Student: The target is an aryl sulfotransferase from a Poribacteria bacterium, or perhaps one domain of it, and the binder is a nanobody.
Target sequence: MEVLPETPLGRKDDRFKAGNLLFSLRHLDTIGIVDPINNEIVWCYGPGILDGQHQPTMLENGNILVFDNGTYRGHSIAREIEPASGKIVWQYEKGEDFFSPFRSGNQRLPNGNTLICECDAGHLFEVTPEKDVVWDFWSPFVGQGPHHLGKRIHRATRYSPETVEPLLRPREDKIFAEVDRDGRRITTYPELIQLYQS
Starting nanobody: QVQLQESGGGLVEAGGSLRLSCLGSGLTGPPTWWGWFRQAPGKEREFVASIDIEQDGINYADSVKGRFTISRDNAKNTVYLQMSSLKPEDTAVYYCAGWNEYDGLVWGQGTQVTVSS

Modelled complex:
């Protein structure tokens, strides 16, 4: 569930005003918005389009970014939705080559790219508005615990430099060698410092 | 039957601290999101803080950042609001909210917090 930010859309349409709550009902293939003041559902979207979706978020322009898992469809789609019209204005898909039946998410970045966590595949990647993959990471870990968890990534979030720089200490950083599904070496320092709140 | 119960409200001097608690009972499933809201006399209810358990997301209203801390205990089905550096403008009835996909958005009855100058 997400608290809506201030947006141009929310200033014009009370359904999408700041402070309303964006929720996901993945078993009903539905995302929606509740007005917590009046305890009223003011917007819904999904049935016939979404399939077991996760992590809807409102973007700065008022559009909604959602990870559409496609749990029964058999492939995933990252979708940007114009909520007033219900129009899909951008999406990323790659047939069966992009599929996470559970969990997962996406984040619109300040540069306009989208960070996508294909959690059940152990794949984290960044795509441009033109749908070019400009960065990716494949989890090298397999068999985590008494039941094989596979190559799962639980989640990822990118933070601004202003949030992170006060927390960083100088150190010798290592470039991790990662491989894609084709065994090709991908070498990056993870930009994402996961800040665990404990 | 479904019930959220706030506790820990009261009268405190400016600069003081309080810890609010909210206990859930009768829920069909555990909350995946908790929120704190408040309503001052003559004002609309406003957002204070939230925690999303599945996404580990914590949000604060700008007016309380750095002074209030939301936390949870899933085993006790409880959410907390640690309030410090309290100001007279923090005076309100504080409401707990919980969300899950079975029960929807559920509210507590509220607890009064009064901050004297």
What does the site look like?

Tutor: It is largely greasy. The target offers M1, V3, L21, F23, L25, V34, P36 and I37, with the polar Q55 and the basic R155 to one side. On the nanobody, W33 in CDR1 sits against M1 and L21, while framework residues F37 and W107 meet P36, R45 meets I37 and F47 meets V3. CDR2 and CDR3 supply the rest. Numbering simply counts along each chain. Structures and outcomes alike are computed, not measured: each effect is read from how a structure prediction model scores the interface.

Student: Start with D52M. D52 is in CDR2, and its side chain hydrogen-bonds to the backbone of the target's M1. What happens to binding in this mutant?

Tutor: It likely goes down, by a large margin, so the parent stays as it is. The model finds no placement for M52 that it trusts. Perhaps a long, greasy side chain suits this spot poorly where a compact, polar one sat.

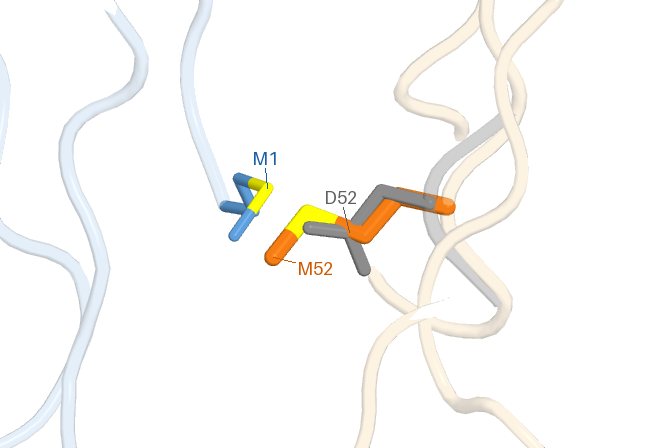
Close-up of D52M laid onto the earlier design's pose, with the old side chain gray, the new one orange and the target's M1 blue. Throughout, dashed lines are the polar contacts of just the one model drawn; only those that persist from model to model count as bonds in the text.

Student: Next, W99V. W99 is in CDR3 and lies against the target's M1, F23 and L25. Is it correct to say that this mutant outperforms the parent?

Tutor: Incorrect; it is predicted to underperform badly, and the parent keeps W99. V99 has no reliable modelled position. Valine is far smaller and has no aromatic ring, so it probably cannot cover the same greasy surface.

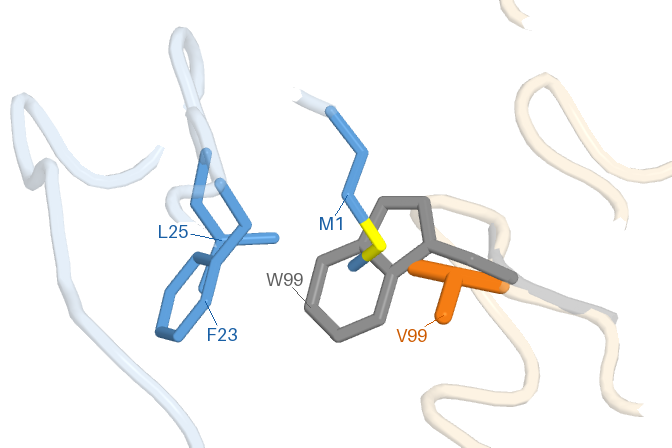
Close-up of W99V laid onto the earlier design's pose, with the target's M1, F23 and L25.

Student: Now D56H, in CDR2. D56 only grazes the target's R155. Briefly: D56H and binding?

Tutor: No real effect is predicted, and D56 stays in the parent. H56 does rest against R155, and its backbone hydrogen-bonds to it. Those extra contacts bring no computed gain, perhaps because histidine offers a basic residue little attraction.

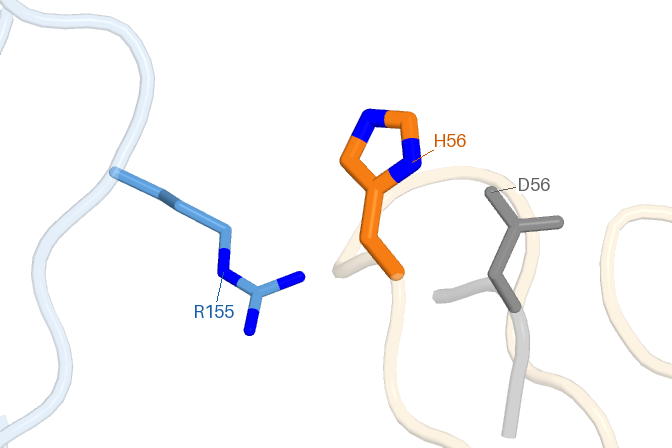
Close-up of D56H beside the target's R155.

Student: L105I is a subtle substitution in CDR3. L105 nestles against the target's L21, V34 and P36. Characterise the binding outcome.

Tutor: Impaired binding is predicted, and the drop is large, so L105 remains. I105 gets no dependable placement. Both residues are greasy and equal in size, so only the branching differs; shape may matter here, but the contacts don't settle it.

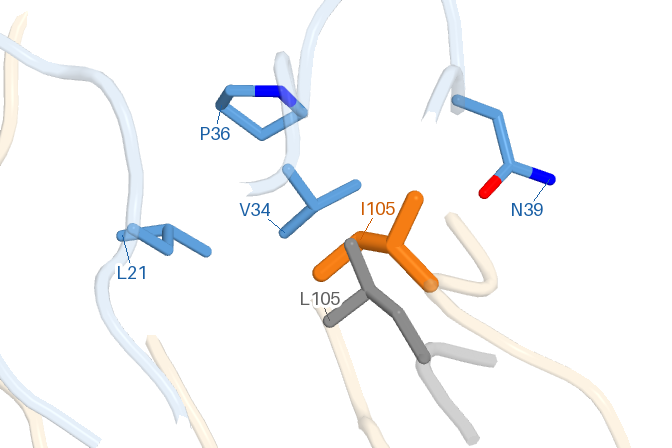
Close-up of L105I with the target's L21, V34, P36 and N39.

Student: Q55E is in CDR2. The binder's Q55 rests on the target's own Q55, and its backbone hydrogen-bonds to the target's R155. Does the mutant bind better or worse than the parent?

Tutor: Worse, and much worse, by prediction; the parent keeps Q55. The model is unsure where E55 goes. A basic neighbour might seem to invite an acid, yet the added negative charge appears unwelcome.

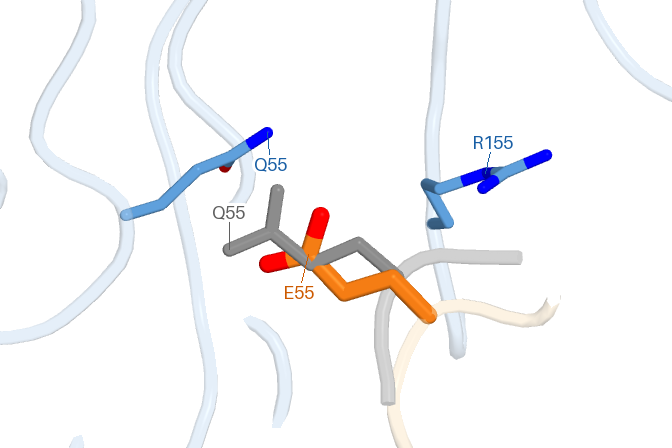
Close-up of Q55E with the target's Q55 and R155.

Student: Back to D52, whose side chain bonds to the backbone of the target's M1, but now with D52S. What happens to binding?

Tutor: It likely stays put, and the parent is unchanged. The pose shifts and S52 makes only light contact with M1. So the original hydrogen bond looks dispensable in the model, and a small, polar side chain seems to be tolerated.

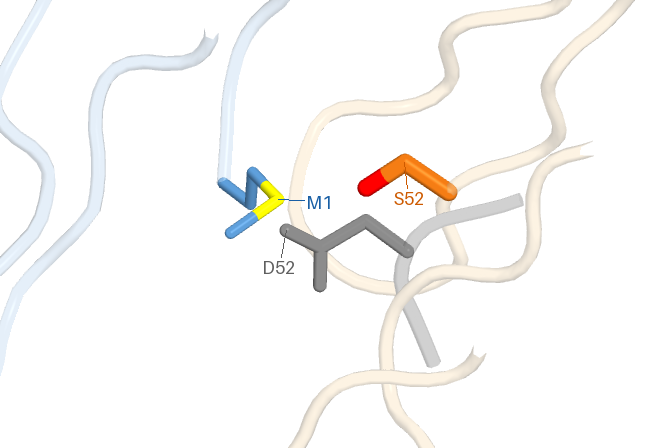
Close-up of D52S with the target's M1.

Student: E101S is in CDR3, where E101 lightly touches the target's L25 and H27. Does this mutant outperform the parent?

Tutor: Incorrect; it is predicted to underperform, so E101 stays. S101 touches the same two residues just as lightly. Elsewhere, W33 gains a hydrogen bond to the backbone of M1, while F37 trades P36 for L21. Losing a negative charge near H27 may contribute, but the contacts don't clearly explain the drop.

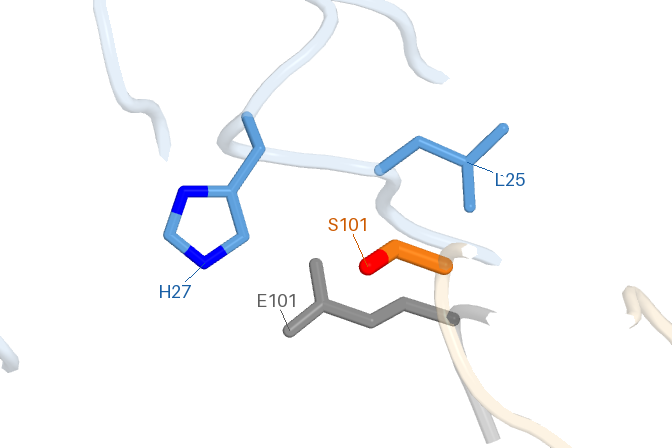
Close-up of E101S with the target's L25 and H27.

Student: Position 56 again, with D56Y. D56 still does little more than brush R155. Briefly: D56Y and binding?

Tutor: The prediction is that it improves binding, plainly, so Y56 enters the parent. Y56 lies against the target's M1, E2, Q55 and P56, and its side chain hydrogen-bonds to the backbone of P56. The binder's Q55 and W107 also gain side-chain hydrogen bonds, to the backbones of the target's Q55 and P36. A large aromatic residue with a polar hydroxyl probably suits this mixed surface.

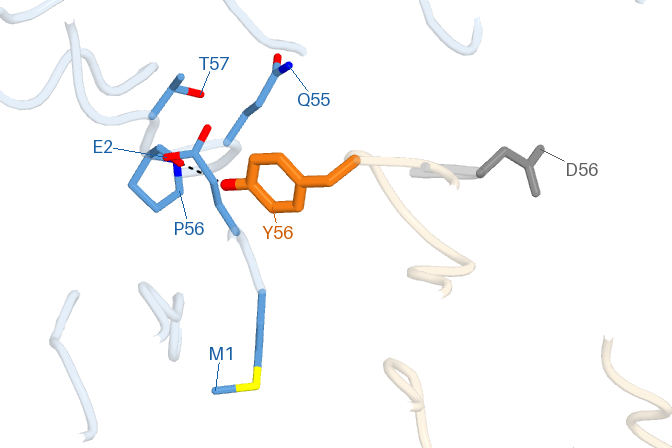
Close-up of D56Y, the old binder laid onto the new pose, with the target's M1, E2, Q55, P56 and T57.

Student: With Y56 in place, try Q55Y. The binder's Q55 now rests on the target's H54 and Q55 and hydrogen-bonds to the backbone of that Q55. Characterise the outcome.

Tutor: Improved binding is predicted, by a large step, so the parent now carries both Y55 and Y56. The pose shifts. Y55 still covers the target's Q55, and its side chain now hydrogen-bonds to the backbone of S104. F37 reaches I37 and E101 forms a salt bridge with R26, though L105 leaves L21 and W107 loses its hydrogen bond. Tyrosine's size and polar hydroxyl likely help, but the wider rearrangement may share the credit.

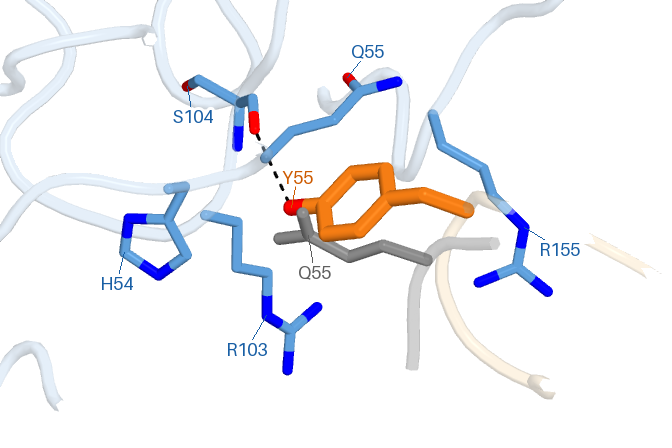
Close-up of Q55Y with the target's H54, Q55, R103, S104 and R155.

Student: E54R, also in CDR2: E54 hydrogen-bonds to the target's R155 through its backbone. Is the mutant better or worse than the parent?

Tutor: Worse, by a wide margin in the prediction; E54 stays. The backbone bond survives, so it can't explain the loss. Y55 loses its bond to S104, Y56 leaves P56 and F37 leaves I37, while L105 regains L21. Placing a positive charge near R155 may cause repulsion.

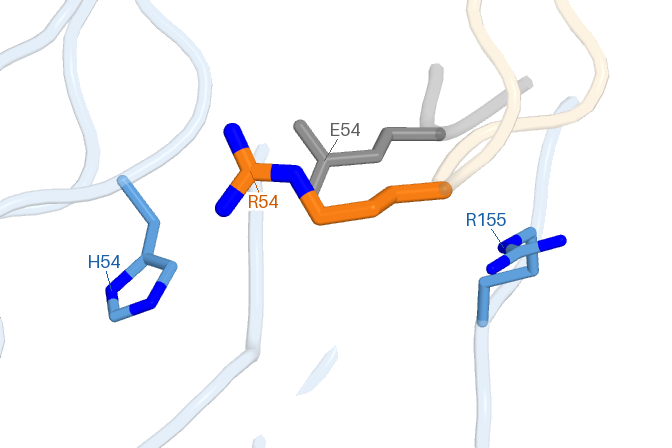
Close-up of E54R with the target's H54 and R155.

Student: What about Y55E? Y55 covers the target's Q55 and bonds to the backbone of S104. What happens to binding?

Tutor: It likely goes down, and far down, so the parent keeps Y55. E55 still rests on Q55 but the S104 bond is gone. Glutamate brings a charge and lacks the aromatic ring, either of which could hurt.

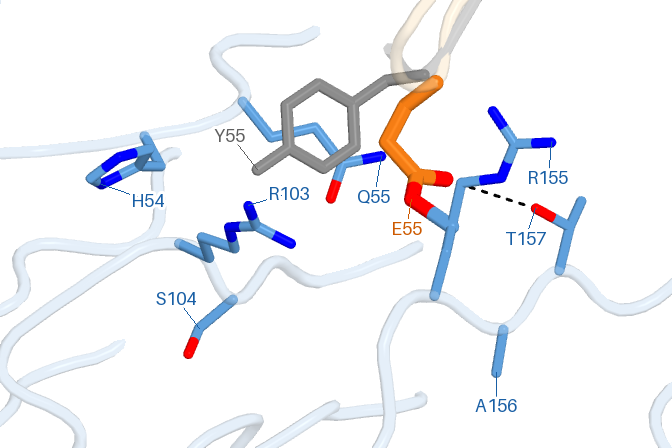
Close-up of Y55E with target residues including H54, Q55, R103, S104 and R155.

Student: N59W is at the edge of CDR2, where N59 just grazes the target's V3. Does it outperform the parent?

Tutor: Incorrect; the model has it far behind, and N59 stays. W59 finds no lasting contact and the pose shifts. Y55 swaps S104 for the backbone of Q55, Y56 swaps M1 for R155, and F37 swaps nothing for its lost I37, though L105 gains L21. Tryptophan's rigid bulk is probably hard to fit here.

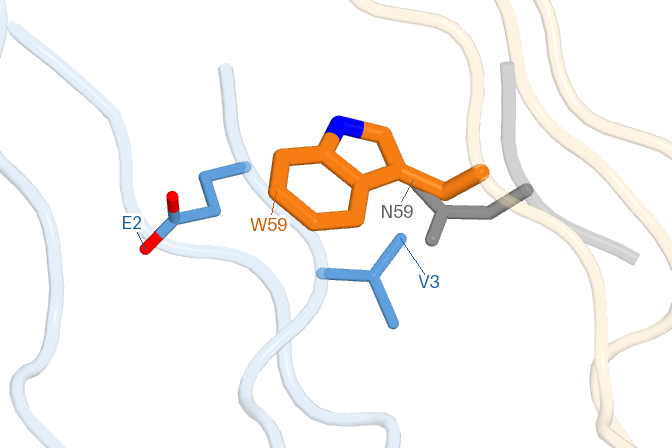
Close-up of N59W with the target's E2 and V3.

Student: W99Y keeps an aromatic ring where W99 meets the target's M1, F23 and L25. Briefly: W99Y and binding?

Tutor: It is predicted to impair binding, plainly though not drastically, so W99 remains. Y99 keeps M1 and F23 but loses L25. Tyrosine is smaller and more polar, so it likely covers less of the greasy patch.

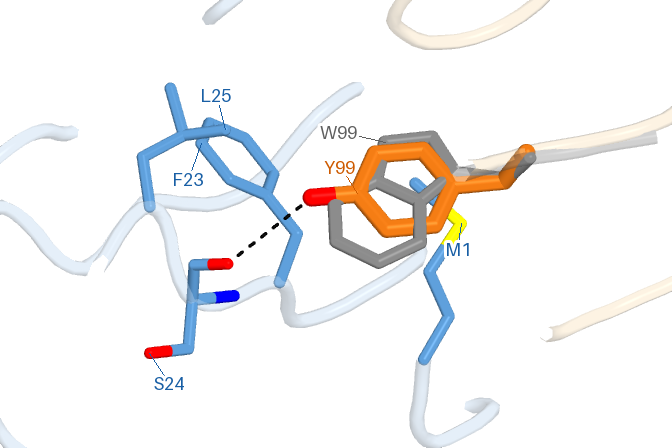
Close-up of W99Y with the target's M1, F23, S24 and L25.

Student: Y55D puts an acid where Y55 touches Q55 and the backbone of S104. Characterise the outcome.

Tutor: Impaired binding, severely so in the prediction, and Y55 stays. D55 rests on Q55 and even forms a salt bridge with R155, while L105 regains L21. That salt bridge evidently doesn't make up for losing tyrosine's aromatic bulk and its bond to S104.

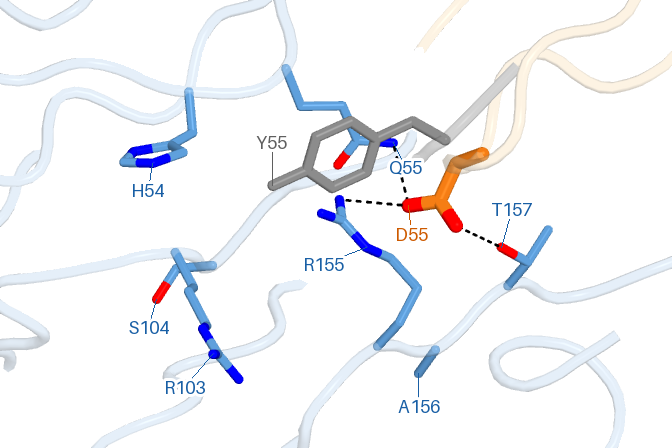
Close-up of Y55D with target residues including H54, Q55, R103, S104 and R155.

Student: N59R, then, with N59 still just grazing V3. Does it leave the binder better or worse than the parent?

Tutor: Neither; predicted binding looks about equal, and the parent keeps N59. R59 grazes V3 in the same way, while L105 gains L21 and F37 loses I37. A flexible, polar side chain can probably stay near water at this edge.

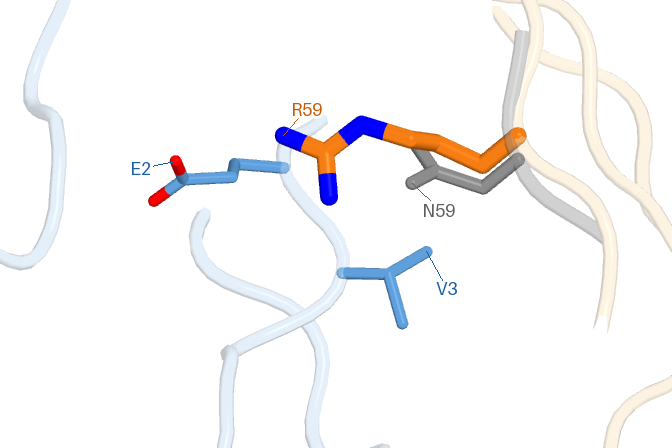
Close-up of N59R with the target's E2 and V3.

Student: E54G removes the side chain of E54, whose backbone bonds to R155. What happens to binding?

Tutor: It likely goes down, plainly, so E54 stays. G54 keeps the backbone bond, but the pose shifts, E101 loses its salt bridge with R26, and L105 gains L21. Losing a negative charge near R155 may be part of the cause.

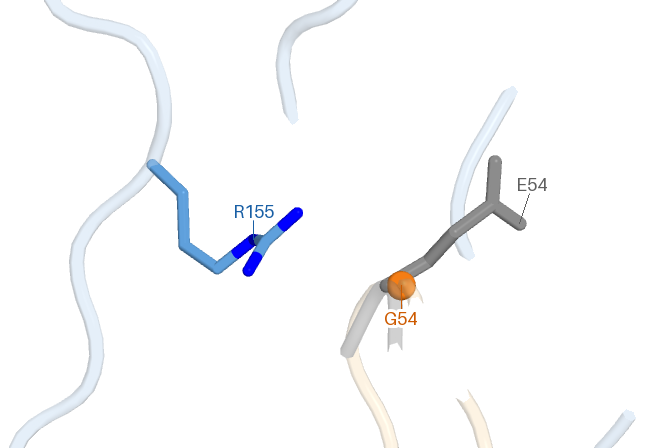
Close-up of E54G with the target's R155.

Student: Y56D restores the original residue beside Y55. Y56 touches M1, E2, Q55 and P56, and bonds to the backbone of P56. Does the mutant outperform the parent?

Tutor: Incorrect; it is predicted to fall far short, and Y56 stays. D56 holds no lasting contact, the pose shifts, and F37 loses I37 while L105 gains L21. Aspartate is too small to replace tyrosine's broad contact, which likely matters here.

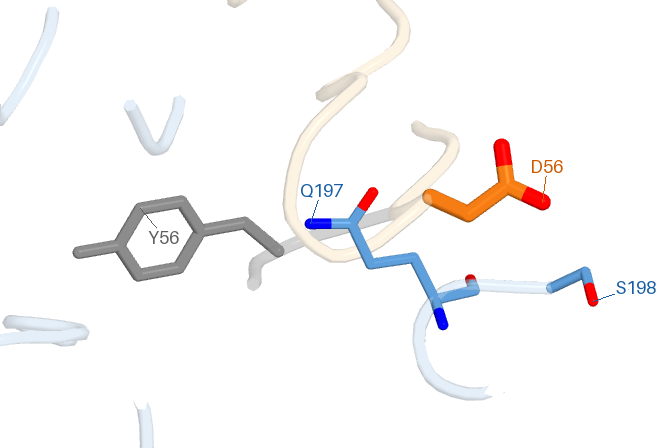
Close-up of Y56D, the old binder laid onto the new pose, with the target's Q197 and S198.

Student: Y56M swaps that same Y56, with its contacts to M1, E2, Q55 and P56, for a greasy, flexible residue. Briefly: Y56M and binding?

Tutor: It impairs binding heavily, by prediction, so the parent stands. M56 has no steady partner on the target, Y55 loses S104 and F37 loses I37, though L105 gains L21. Methionine has neither ring nor hydroxyl, so greasiness alone seems not to be enough.

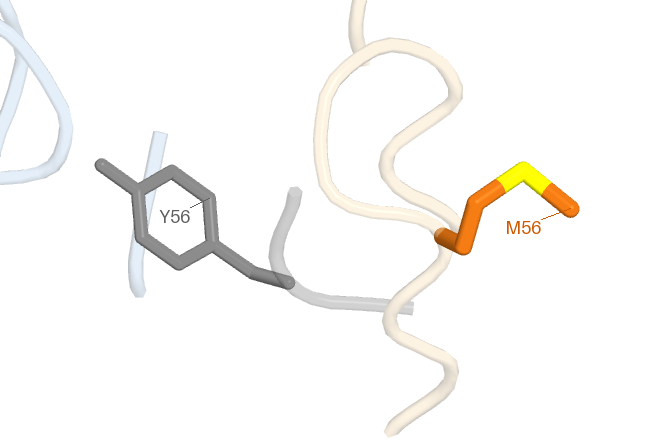
Close-up of Y56M, the old binder laid onto the new pose, with no target residue close enough to be drawn.

Student: So which design stands at the end?

Tutor: The one with D56Y and Q55Y, predicted to bind far better than the start.
Final design: QVQLQESGGGLVEAGGSLRLSCLGSGLTGPPTWWGWFRQAPGKEREFVASIDIEYYGINYADSVKGRFTISRDNAKNTVYLQMSSLKPEDTAVYYCAGWNEYDGLVWGQGTQVTVSS

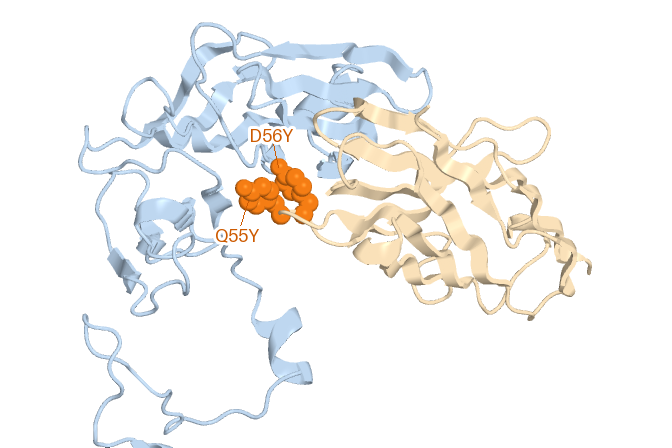
The whole final complex, target pale blue and binder pale orange, with the side chains that differ from the start as orange spheres.

Student: What does this target want from a binder?

Tutor: The predictions favor tyrosine at 55 and 56, where large aromatic side chains with a hydroxyl cover the target's Q55 and P56 region and bond to its backbone. Avoid acids at 55, even with R155 nearby, and avoid aspartate or methionine at 56 once Y55 is present. Q55Y is only tried with Y56 already there, so its value alone is unknown.

In CDR3, they favor tryptophan at 99 against M1, F23 and L25, since tyrosine and valine both lose ground. They favor leucine at 105 over isoleucine, but regaining L21 there is no sign of success: several weaker mutants do so.

Acidic residues look best at 54 and 101, near the target's basic residues, though the reason is less certain. Position 52 accepts aspartate or serine but not methionine, and 59 accepts asparagine or arginine but not tryptophan. W33, F37, R45, F47 and W107 also line the interface, but no substitution tests them, so their importance remains open.